Designing a minibinder against the Entamoeba Ard1 subunit

A binder at this site has to cover aromatic and aliphatic side chains while accommodating the charged groups and backbone polar atoms among them, which are costly to take out of water. The target is the putative Ard1 subunit of the Entamoeba N-terminal acetyltransferase complex, and the binder is a helical protein of 66 residues. All structures and binding effects here are model predictions, and experiments might show otherwise.

Target sequence: MFTIRKATPADLPAIQNVNLTNLPENYNLQLYYYHLILYPTSFVAVTPDNKIVGYCLTKIEDDDPHPVVTGQVTSISVLRTYRRLGIATKLIRAAENSMIEIFGARAMMLQVRVSNKPALHLYEKTIGFTVTKVSKHYYLDGEDALILTHNFTSDTLINKDCSSVVVDEWKKVMQEQETKQKEQPTTTN

Starting binder: MRAALRRVLLYQLRALEEIFAGFPEGPRVKREIERVLAAGLSVEELRREVRRFVRRLDEAFAERNQ

In silico complex, binder last:
Amino acid sequence: MFTIRKATPADLPAIQNVNLTNLPENYNLQLYYYHLILYPTSFVAVTPDNKIVGYCLTKIEDDDPHPVVTGQVTSISVLRTYRRLGIATKLIRAAENSMIEIFGARAMMLQVRVSNKPALHLYEKTIGFTVTKVSKHYYLDGEDALILTHNFTSDTLINKDCSSVVVDEWKKVMQEQETKQKEQPTTTN
Amino acid sequence: MRAALRRVLLYQLRALEEIFAGFPEGPRVKREIERVLAAGLSVEELRREVRRFVRRLDEAFAERNQ
Repeated sequence: MFTIRKATPADLPAIQNVNLTNLPENYNLQLYYYHLILYPTSFVAVTPDNKIVGYCLTKIEDDDPHPVVTGQVTSISVLRTYRRLGIATKLIRAAENSMIEIFGARAMMLQVRVSNKPALHLYEKTIGFTVTKVSKHYYLDGEDALILTHNFTSDTLINKDCSSVVVDEWKKVMQEQETKQKEQPTTTN
Repeated sequence: MRAALRRVLLYQLRALEEIFAGFPEGPRVKREIERVLAAGLSVEELRREVRRFVRRLDEAFAERNQ
């Protein structure tokens, strides 16, 4: 049994522990502290005894021009013994819903190594990301990155398991736009 | 929705003031942010300003770690 909740700066030591267990990247803890304050769109997966077993860190993507407000998954990891339980999917969907609510985002993007076939399967087949660009020699060892983008739709964005209140507010905004042309939150633990 | 986004952007500008207080350029950044807060900017303009200050924060961290 897991709970998905917003990450806070107090979670960072445990997030670092999850990262070290799953293959560390360069990780500047102080910068992530400030990013958690600035972008309240990151999430953790927590067991009933308050163990953090997964995380998804996000920010607004602003290095390249985008036609719409676009979020970025900067780091995601789930402890090996907790994989295959849908945790990564729930983390990303919660982050996407929060990006919509807070920033009016319409897309989420990320980079992934071309060799990381399990992550590609998760992103493309399970969540619905598509490859939108190849960034040659992106990683320090010379490996290419795939740039994956998930453009939000009403069906994709509506996930009552993650946040029914946010989803209900989003539905009202979409209905107002449709009405002008013509005339789908609870949570708890 | 647009009013909620404006409040978030204003919160982010205030948070940036506090964060930058720990940096040598803090007083200058504070004056710049106060001018932005006073300018009556649209939501889209505020989002661009937040983006610019966050980029400066990222650069300041890169320089500190050099």

The first variant puts proline in place of Ala4, glycine in place of Val8 and tyrosine in place of Phe61, and scores far above the start. On binder helix 3, Tyr61 keeps the packing against target Gln30 and Tyr34 and adds a hydrogen bond to Asn28. On helix 1, Gly8 only grazes target Ile102 and Phe103, where valine packed, and Pro4 brushes the same stretch. The binder shifts, bringing its Tyr11 onto target Pro40 and its Arg47 into a salt bridge with target Asp62. No mutation can be credited alone, and all three enter the baseline, the best design so far.

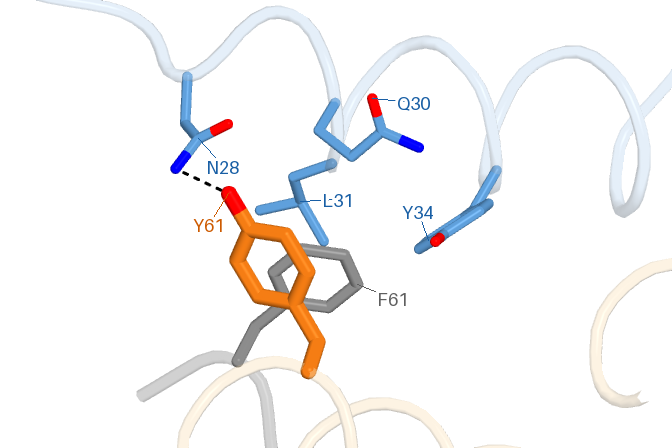
Tyrosine (orange) in place of binder Phe61 (gray), with target Asn28, Gln30, Leu31 and Tyr34 in blue. Each close-up shows one of several predicted models, with close polar atoms joined by dashes; the description keeps to bonds found in a majority of the models.

Isoleucine in place of Tyr11, with histidine in place of Arg51, is computed to be unfavorable. Ile11 loses tyrosine's packing on target Pro40 and its hydrogen bond to the Ile37 backbone, while His51 still meets target Asp62. The shifted binder gains contacts, including a backbone hydrogen bond from Gly8 to target Ile102, which may cushion the loss. The baseline stands.

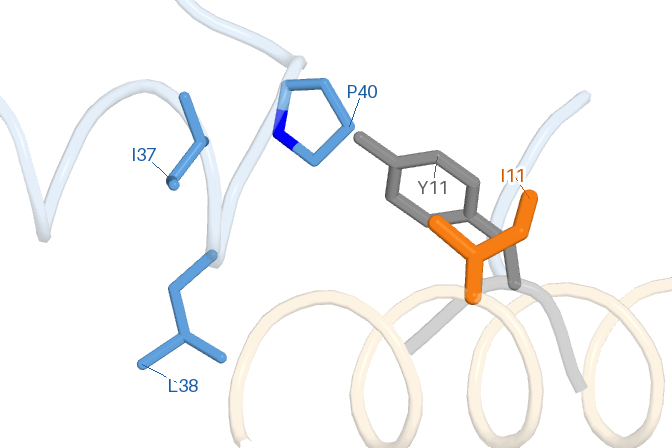
Isoleucine in place of Tyr11, with target Ile37, Leu38 and Pro40.

With glutamate in place of Met1, aspartate in place of Pro4 and tyrosine in place of Gly8, the design scores far below the baseline. Tyr8 hydrogen-bonds to the target's Leu38 backbone and lies against Pro40, Phe103 and Trp170. However, binder Tyr11 leaves target Pro40, and position 1 lets go of target Arg106. The new ring may win its contacts by displacing better ones.

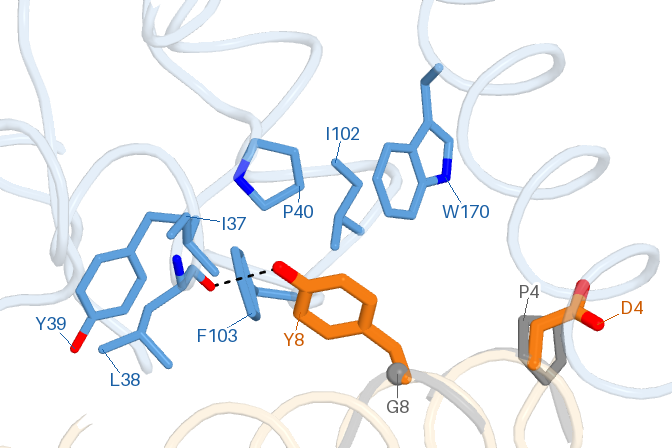
Tyrosine in place of Gly8 and aspartate in place of Pro4, with target Leu38, Pro40, Phe103 and Trp170.

Valine in place of both Leu5 and Phe23 is computed to be strongly unfavorable. Position 5 moves from target Val69 to Phe103 and Gly104, and the binder's loop residue 23 no longer reaches target Tyr34. The binder resettles without its Arg47 salt bridge, perhaps because the shorter side chains cannot support the earlier placement.

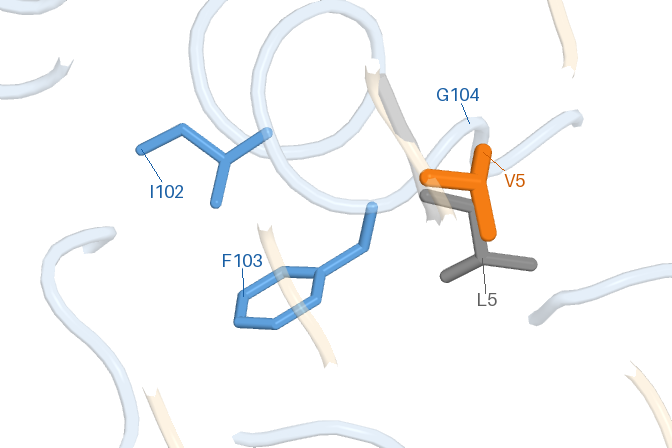
Valine in place of Leu5, with target Ile102, Phe103 and Gly104.

A variant with phenylalanine in place of Leu5 and arginine in place of Gln12 scores far below the baseline. Phe5 spreads across target Pro67, Val68 and Val69. Arg12 abandons glutamine's hydrogen bond to the target's Leu38 backbone and pairs with Asp62, which binder Arg47 releases. The new salt bridge therefore seems merely to replace an existing one.

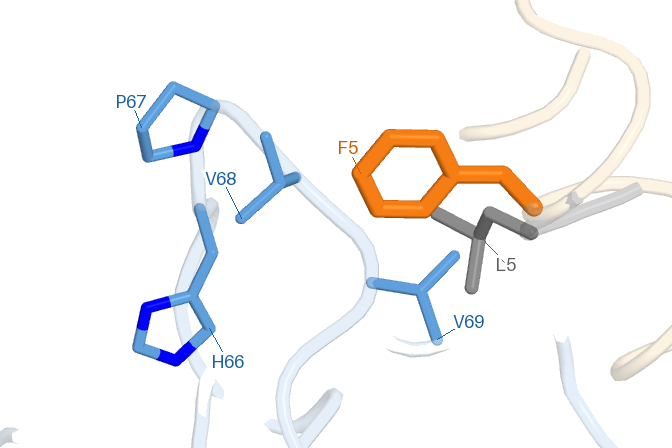
Phenylalanine in place of Leu5, with target His66 through Val69.

Methionine in place of Gln12, arginine in place of Ile19 and phenylalanine in place of Tyr61 are together computed to be highly unfavorable. The binder cannot be placed reliably, so only the old contacts offer clues. The mutations remove groups that hydrogen-bond to target Leu38 and Asn28, and put a charge where isoleucine covered target Tyr34, Ile37 and Leu38.

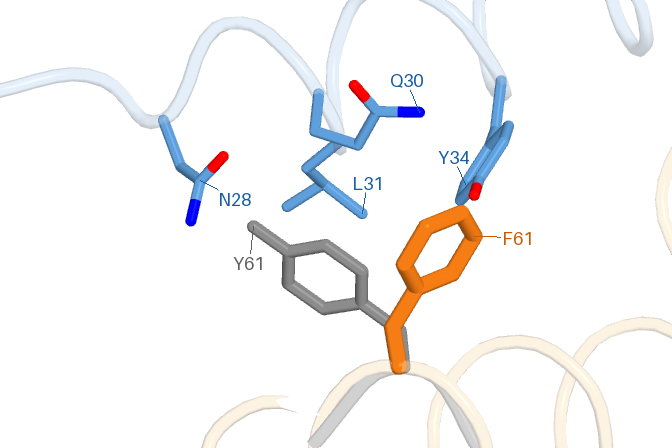
Phenylalanine in place of Tyr61, overlaid on the baseline complex, with target Asn28, Gln30 and Tyr34.

Putting valine in place of Tyr11 and alanine in place of Ile19 scores far below the baseline. The binding arrangement becomes uncertain. Both original residues contact target Ile37, so shrinking them together plausibly weakens the predicted hold of helix 1 at two points.

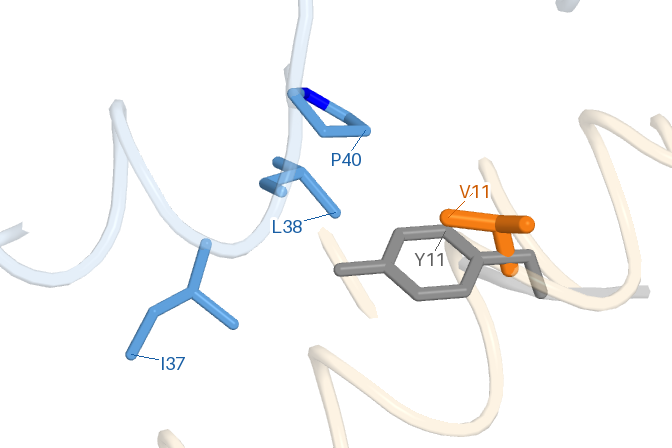
Valine in place of Tyr11, with target Ile37, Leu38 and Pro40.

Tryptophan in place of both Gly8 and Tyr11, plus aspartate in place of Leu57, is computed to be very unfavorable. No dependable complex emerges. Two bulky rings a helical turn apart may crowd the surface around target Pro40 and Phe103, and aspartate brings charge to a position that skimmed target Tyr34 and Leu38.

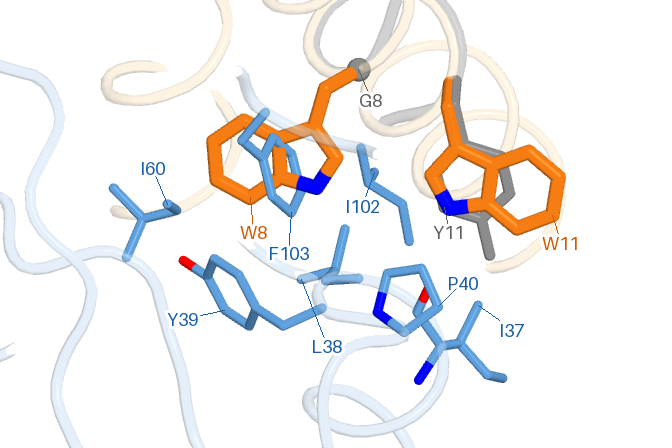
Tryptophan in place of Tyr11 and Gly8, overlaid on the baseline complex, with target Ile37, Pro40 and Phe103.

Alanine in place of Pro4, isoleucine in place of Gly8 and phenylalanine in place of Tyr61 score far below the baseline. The binder's placement is unresolved. This nearly restores the starting sequence, with a branched side chain facing target Ile102 and Phe103 and no hydroxyl for Asn28, and presumably undoes the earlier gain.

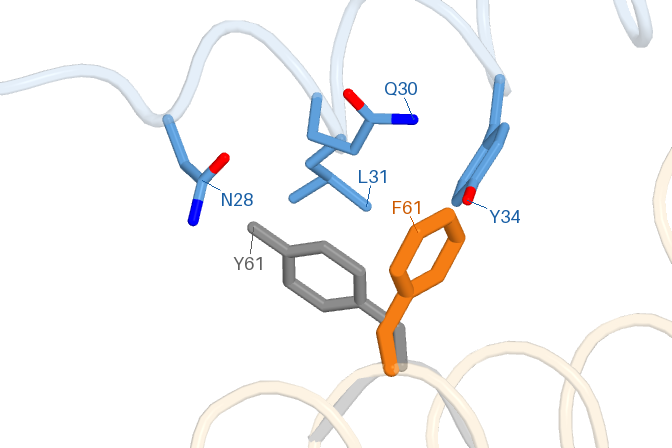
Phenylalanine in place of Tyr61, overlaid on the baseline complex, with target Asn28, Leu31 and Tyr34.

Glutamine in place of Tyr11, paired with alanine in place of Arg51, is computed to be strongly unfavorable. Although glutamine can form hydrogen bonds, it keeps neither of tyrosine's contacts with target Ile37 and Pro40. Ala51 still touches target Asp62 but offers no complementary charge, so either change could contribute.

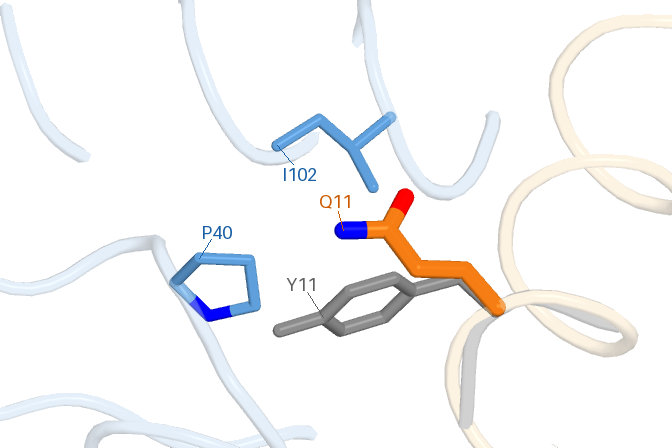
Glutamine in place of Tyr11, with target Pro40 and Ile102.

With serine in place of Met1 and histidine in place of Pro4, the design scores above the baseline. Ser1 trades packing on target Arg106 for a light touch on Gly104, while His4 settles against target Glu101, which proline only brushed. Farther along, binder Tyr11 gains target Trp170 and binder Glu18 forms a salt bridge with target Lys180, suggesting that helix 1 sits better overall. Both mutations join the baseline.

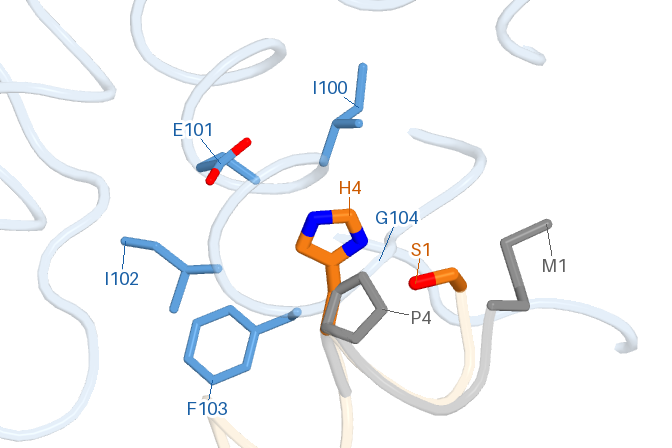
Histidine in place of Pro4 and serine in place of Met1, with target Ile100 through Gly104.

Leucine in place of Ala15 and threonine in place of Tyr61 score far below this new baseline. Thr61 lacks the hydrogen bond to target Asn28. Leu15 fills space against target Leu38 and Trp170, but binder Tyr11 loses target Ile37 and Pro40, possibly crowded out by its larger neighbor. New hydrogen bonds from helix 3 apparently do not compensate.

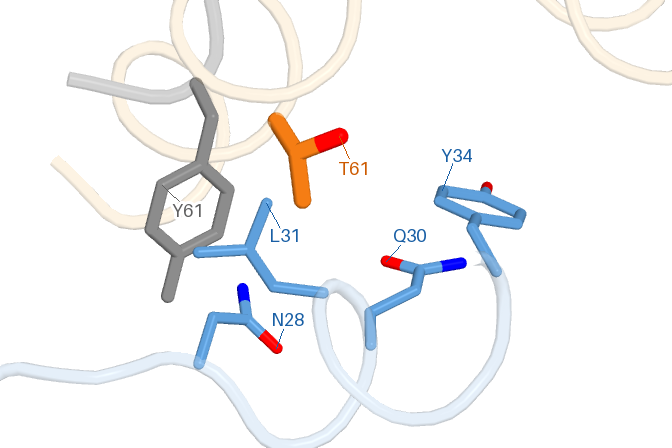
Threonine in place of Tyr61, with target Asn28, Gln30, Leu31 and Tyr34.

Phenylalanine in place of Tyr11, with lysine in place of Arg31, is computed to be highly unfavorable. Phe11 still rests on target Pro40, Trp170 and Val173 but cannot hydrogen-bond to the Ile37 backbone, and the binder's Glu18 salt bridge also disappears. Arg31, on binder helix 2, only grazed target Asn189, so the missing hydroxyl is the likelier cause, though it is not tested alone.

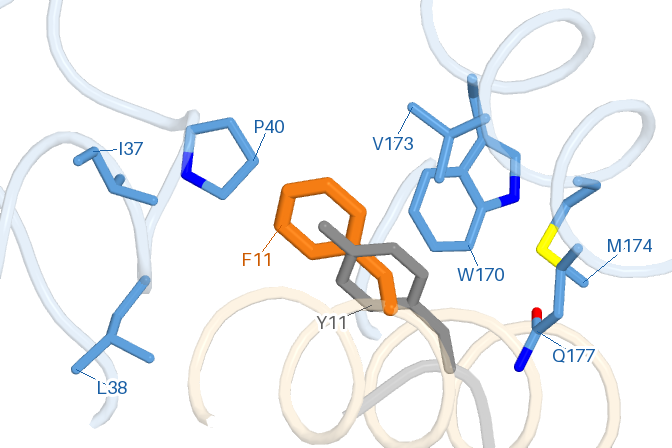
Phenylalanine in place of Tyr11, with target Ile37, Pro40, Trp170 and Val173.

A variant carrying leucine in place of Arg14, aspartate in place of Glu17 and tyrosine in place of Arg31 scores far below the baseline. Leu14 retains target Gln177, and the other two lose only faint contacts. Elsewhere, binder His4, Leu5 and Tyr11 lose packing on target Glu101, Phe103 and Met174, respectively. Contacts at the mutated positions do not explain so large a drop.

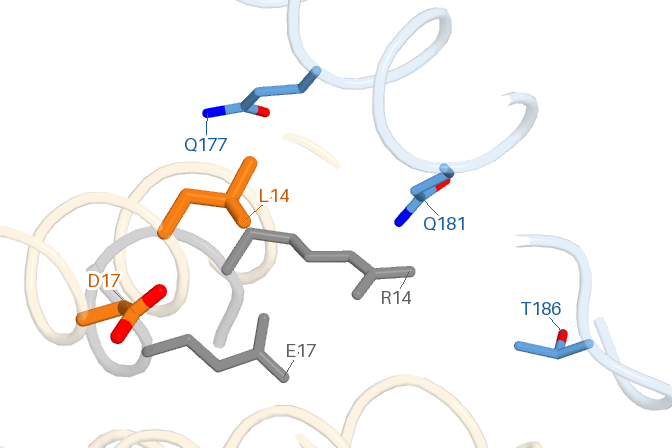
Leucine in place of Arg14 and aspartate in place of Glu17, with target Gln177, Gln181 and Thr186.

Tryptophan in place of both Gly8 and Ile19, with phenylalanine in place of Gln12, is computed to be very unfavorable. The model finds no trustworthy arrangement. Three large rings probably overfill the face of helix 1 that meets target Leu38 and Phe103, and phenylalanine cannot supply glutamine's hydrogen bond.

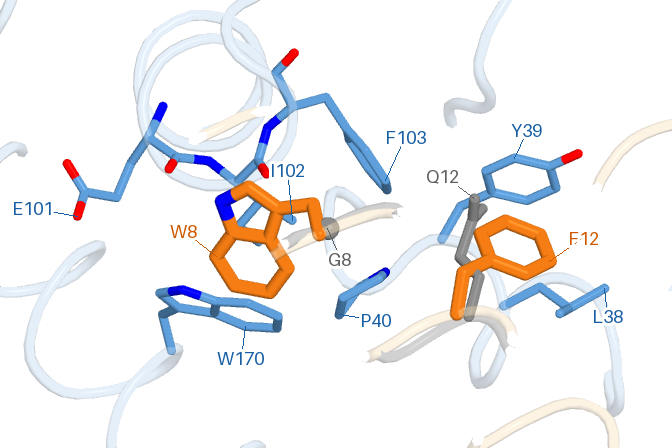
Phenylalanine in place of Gln12 and tryptophan in place of Gly8, overlaid on the baseline complex, with target Leu38, Pro40 and Phe103.

Tyrosine in place of both Arg7 and Leu57 scores far below the baseline. Position 7 remains peripheral, and position 57 still leans on target Tyr34. Binder Tyr11, however, loses target Val173 and Met174, along with the hydrogen bond from its own backbone to target Gln177, so the cost may be indirect.

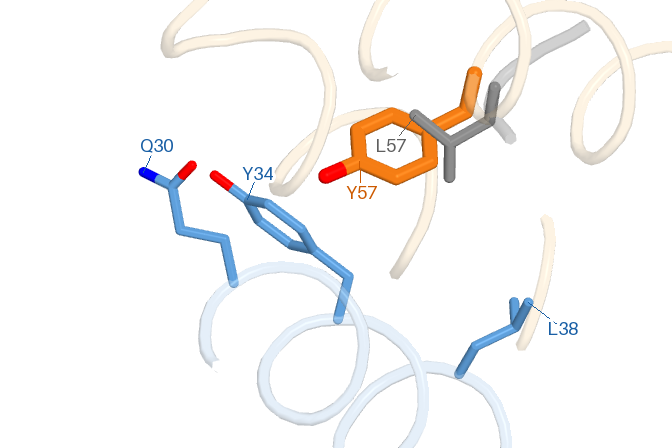
Tyrosine in place of Leu57, with target Gln30, Tyr34 and Leu38.

Arginine in place of Gly8 and lysine in place of Glu17 are computed to be strongly unfavorable. The binder has no well-defined position. Glu17 made only slight contact with target Gln181, so suspicion falls more on the long, charged arginine beside the target's nonpolar Ile102 and Phe103.

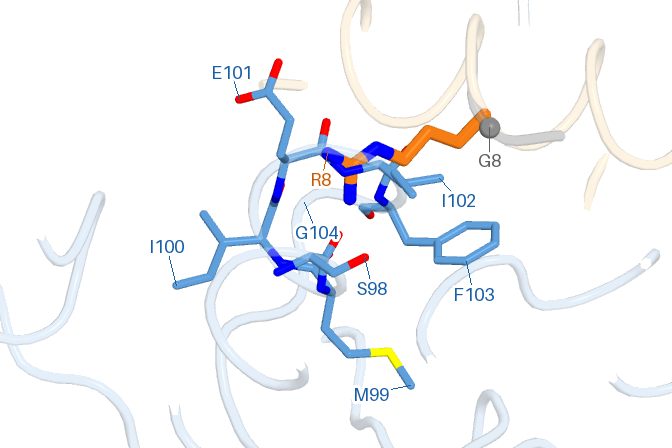
Arginine in place of Gly8, overlaid on the baseline complex, with target Ser98 through Gly104.

The best design carries Ser1, His4, Gly8 and Tyr61. It scores far above the start, and its interface is predicted with confidence.

Final binder: SRAHLRRGLLYQLRALEEIFAGFPEGPRVKREIERVLAAGLSVEELRREVRRFVRRLDEAYAERNQ

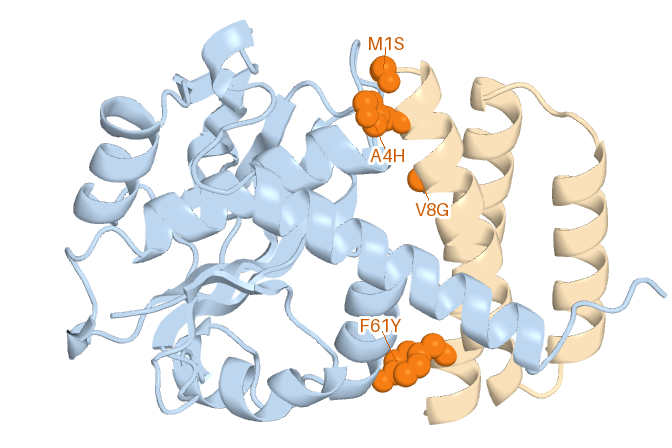
The final complex, with the target pale blue, the binder pale orange and side chains that differ from the start as orange spheres.

The predictions favor a binder that combines packing with well-placed hydrogen bonds. On helix 1, Tyr11 bonds to the target's Ile37 backbone while lying among Pro40, Trp170, Val173 and Met174, and Gln12 bonds to the target's Leu38 backbone. Aliphatic side chains flank them: Leu5 on target Val69 and Phe103, and Leu16 and Ile19 around target Leu38. Glycine is preferred at position 8, apparently because it leaves room, and serine and histidine are favored as a pair at positions 1 and 4. On helix 3, Leu57 covers target Tyr34, and Tyr61 offers a ring for packing and a hydroxyl for target Asn28. Binder Arg47 and Arg51 supply positive charge for target Asp62, and binder Glu18 supplies negative charge for target Lys180.

Because every variant combines mutations, these individual preferences are inferences. Taken together, the predictions argue against bulk at binder position 8, replacing the tyrosines at 11 and 61 or the glutamine at 12, shrinking, enlarging or charging Ile19, and adding contacts that displace those already in place.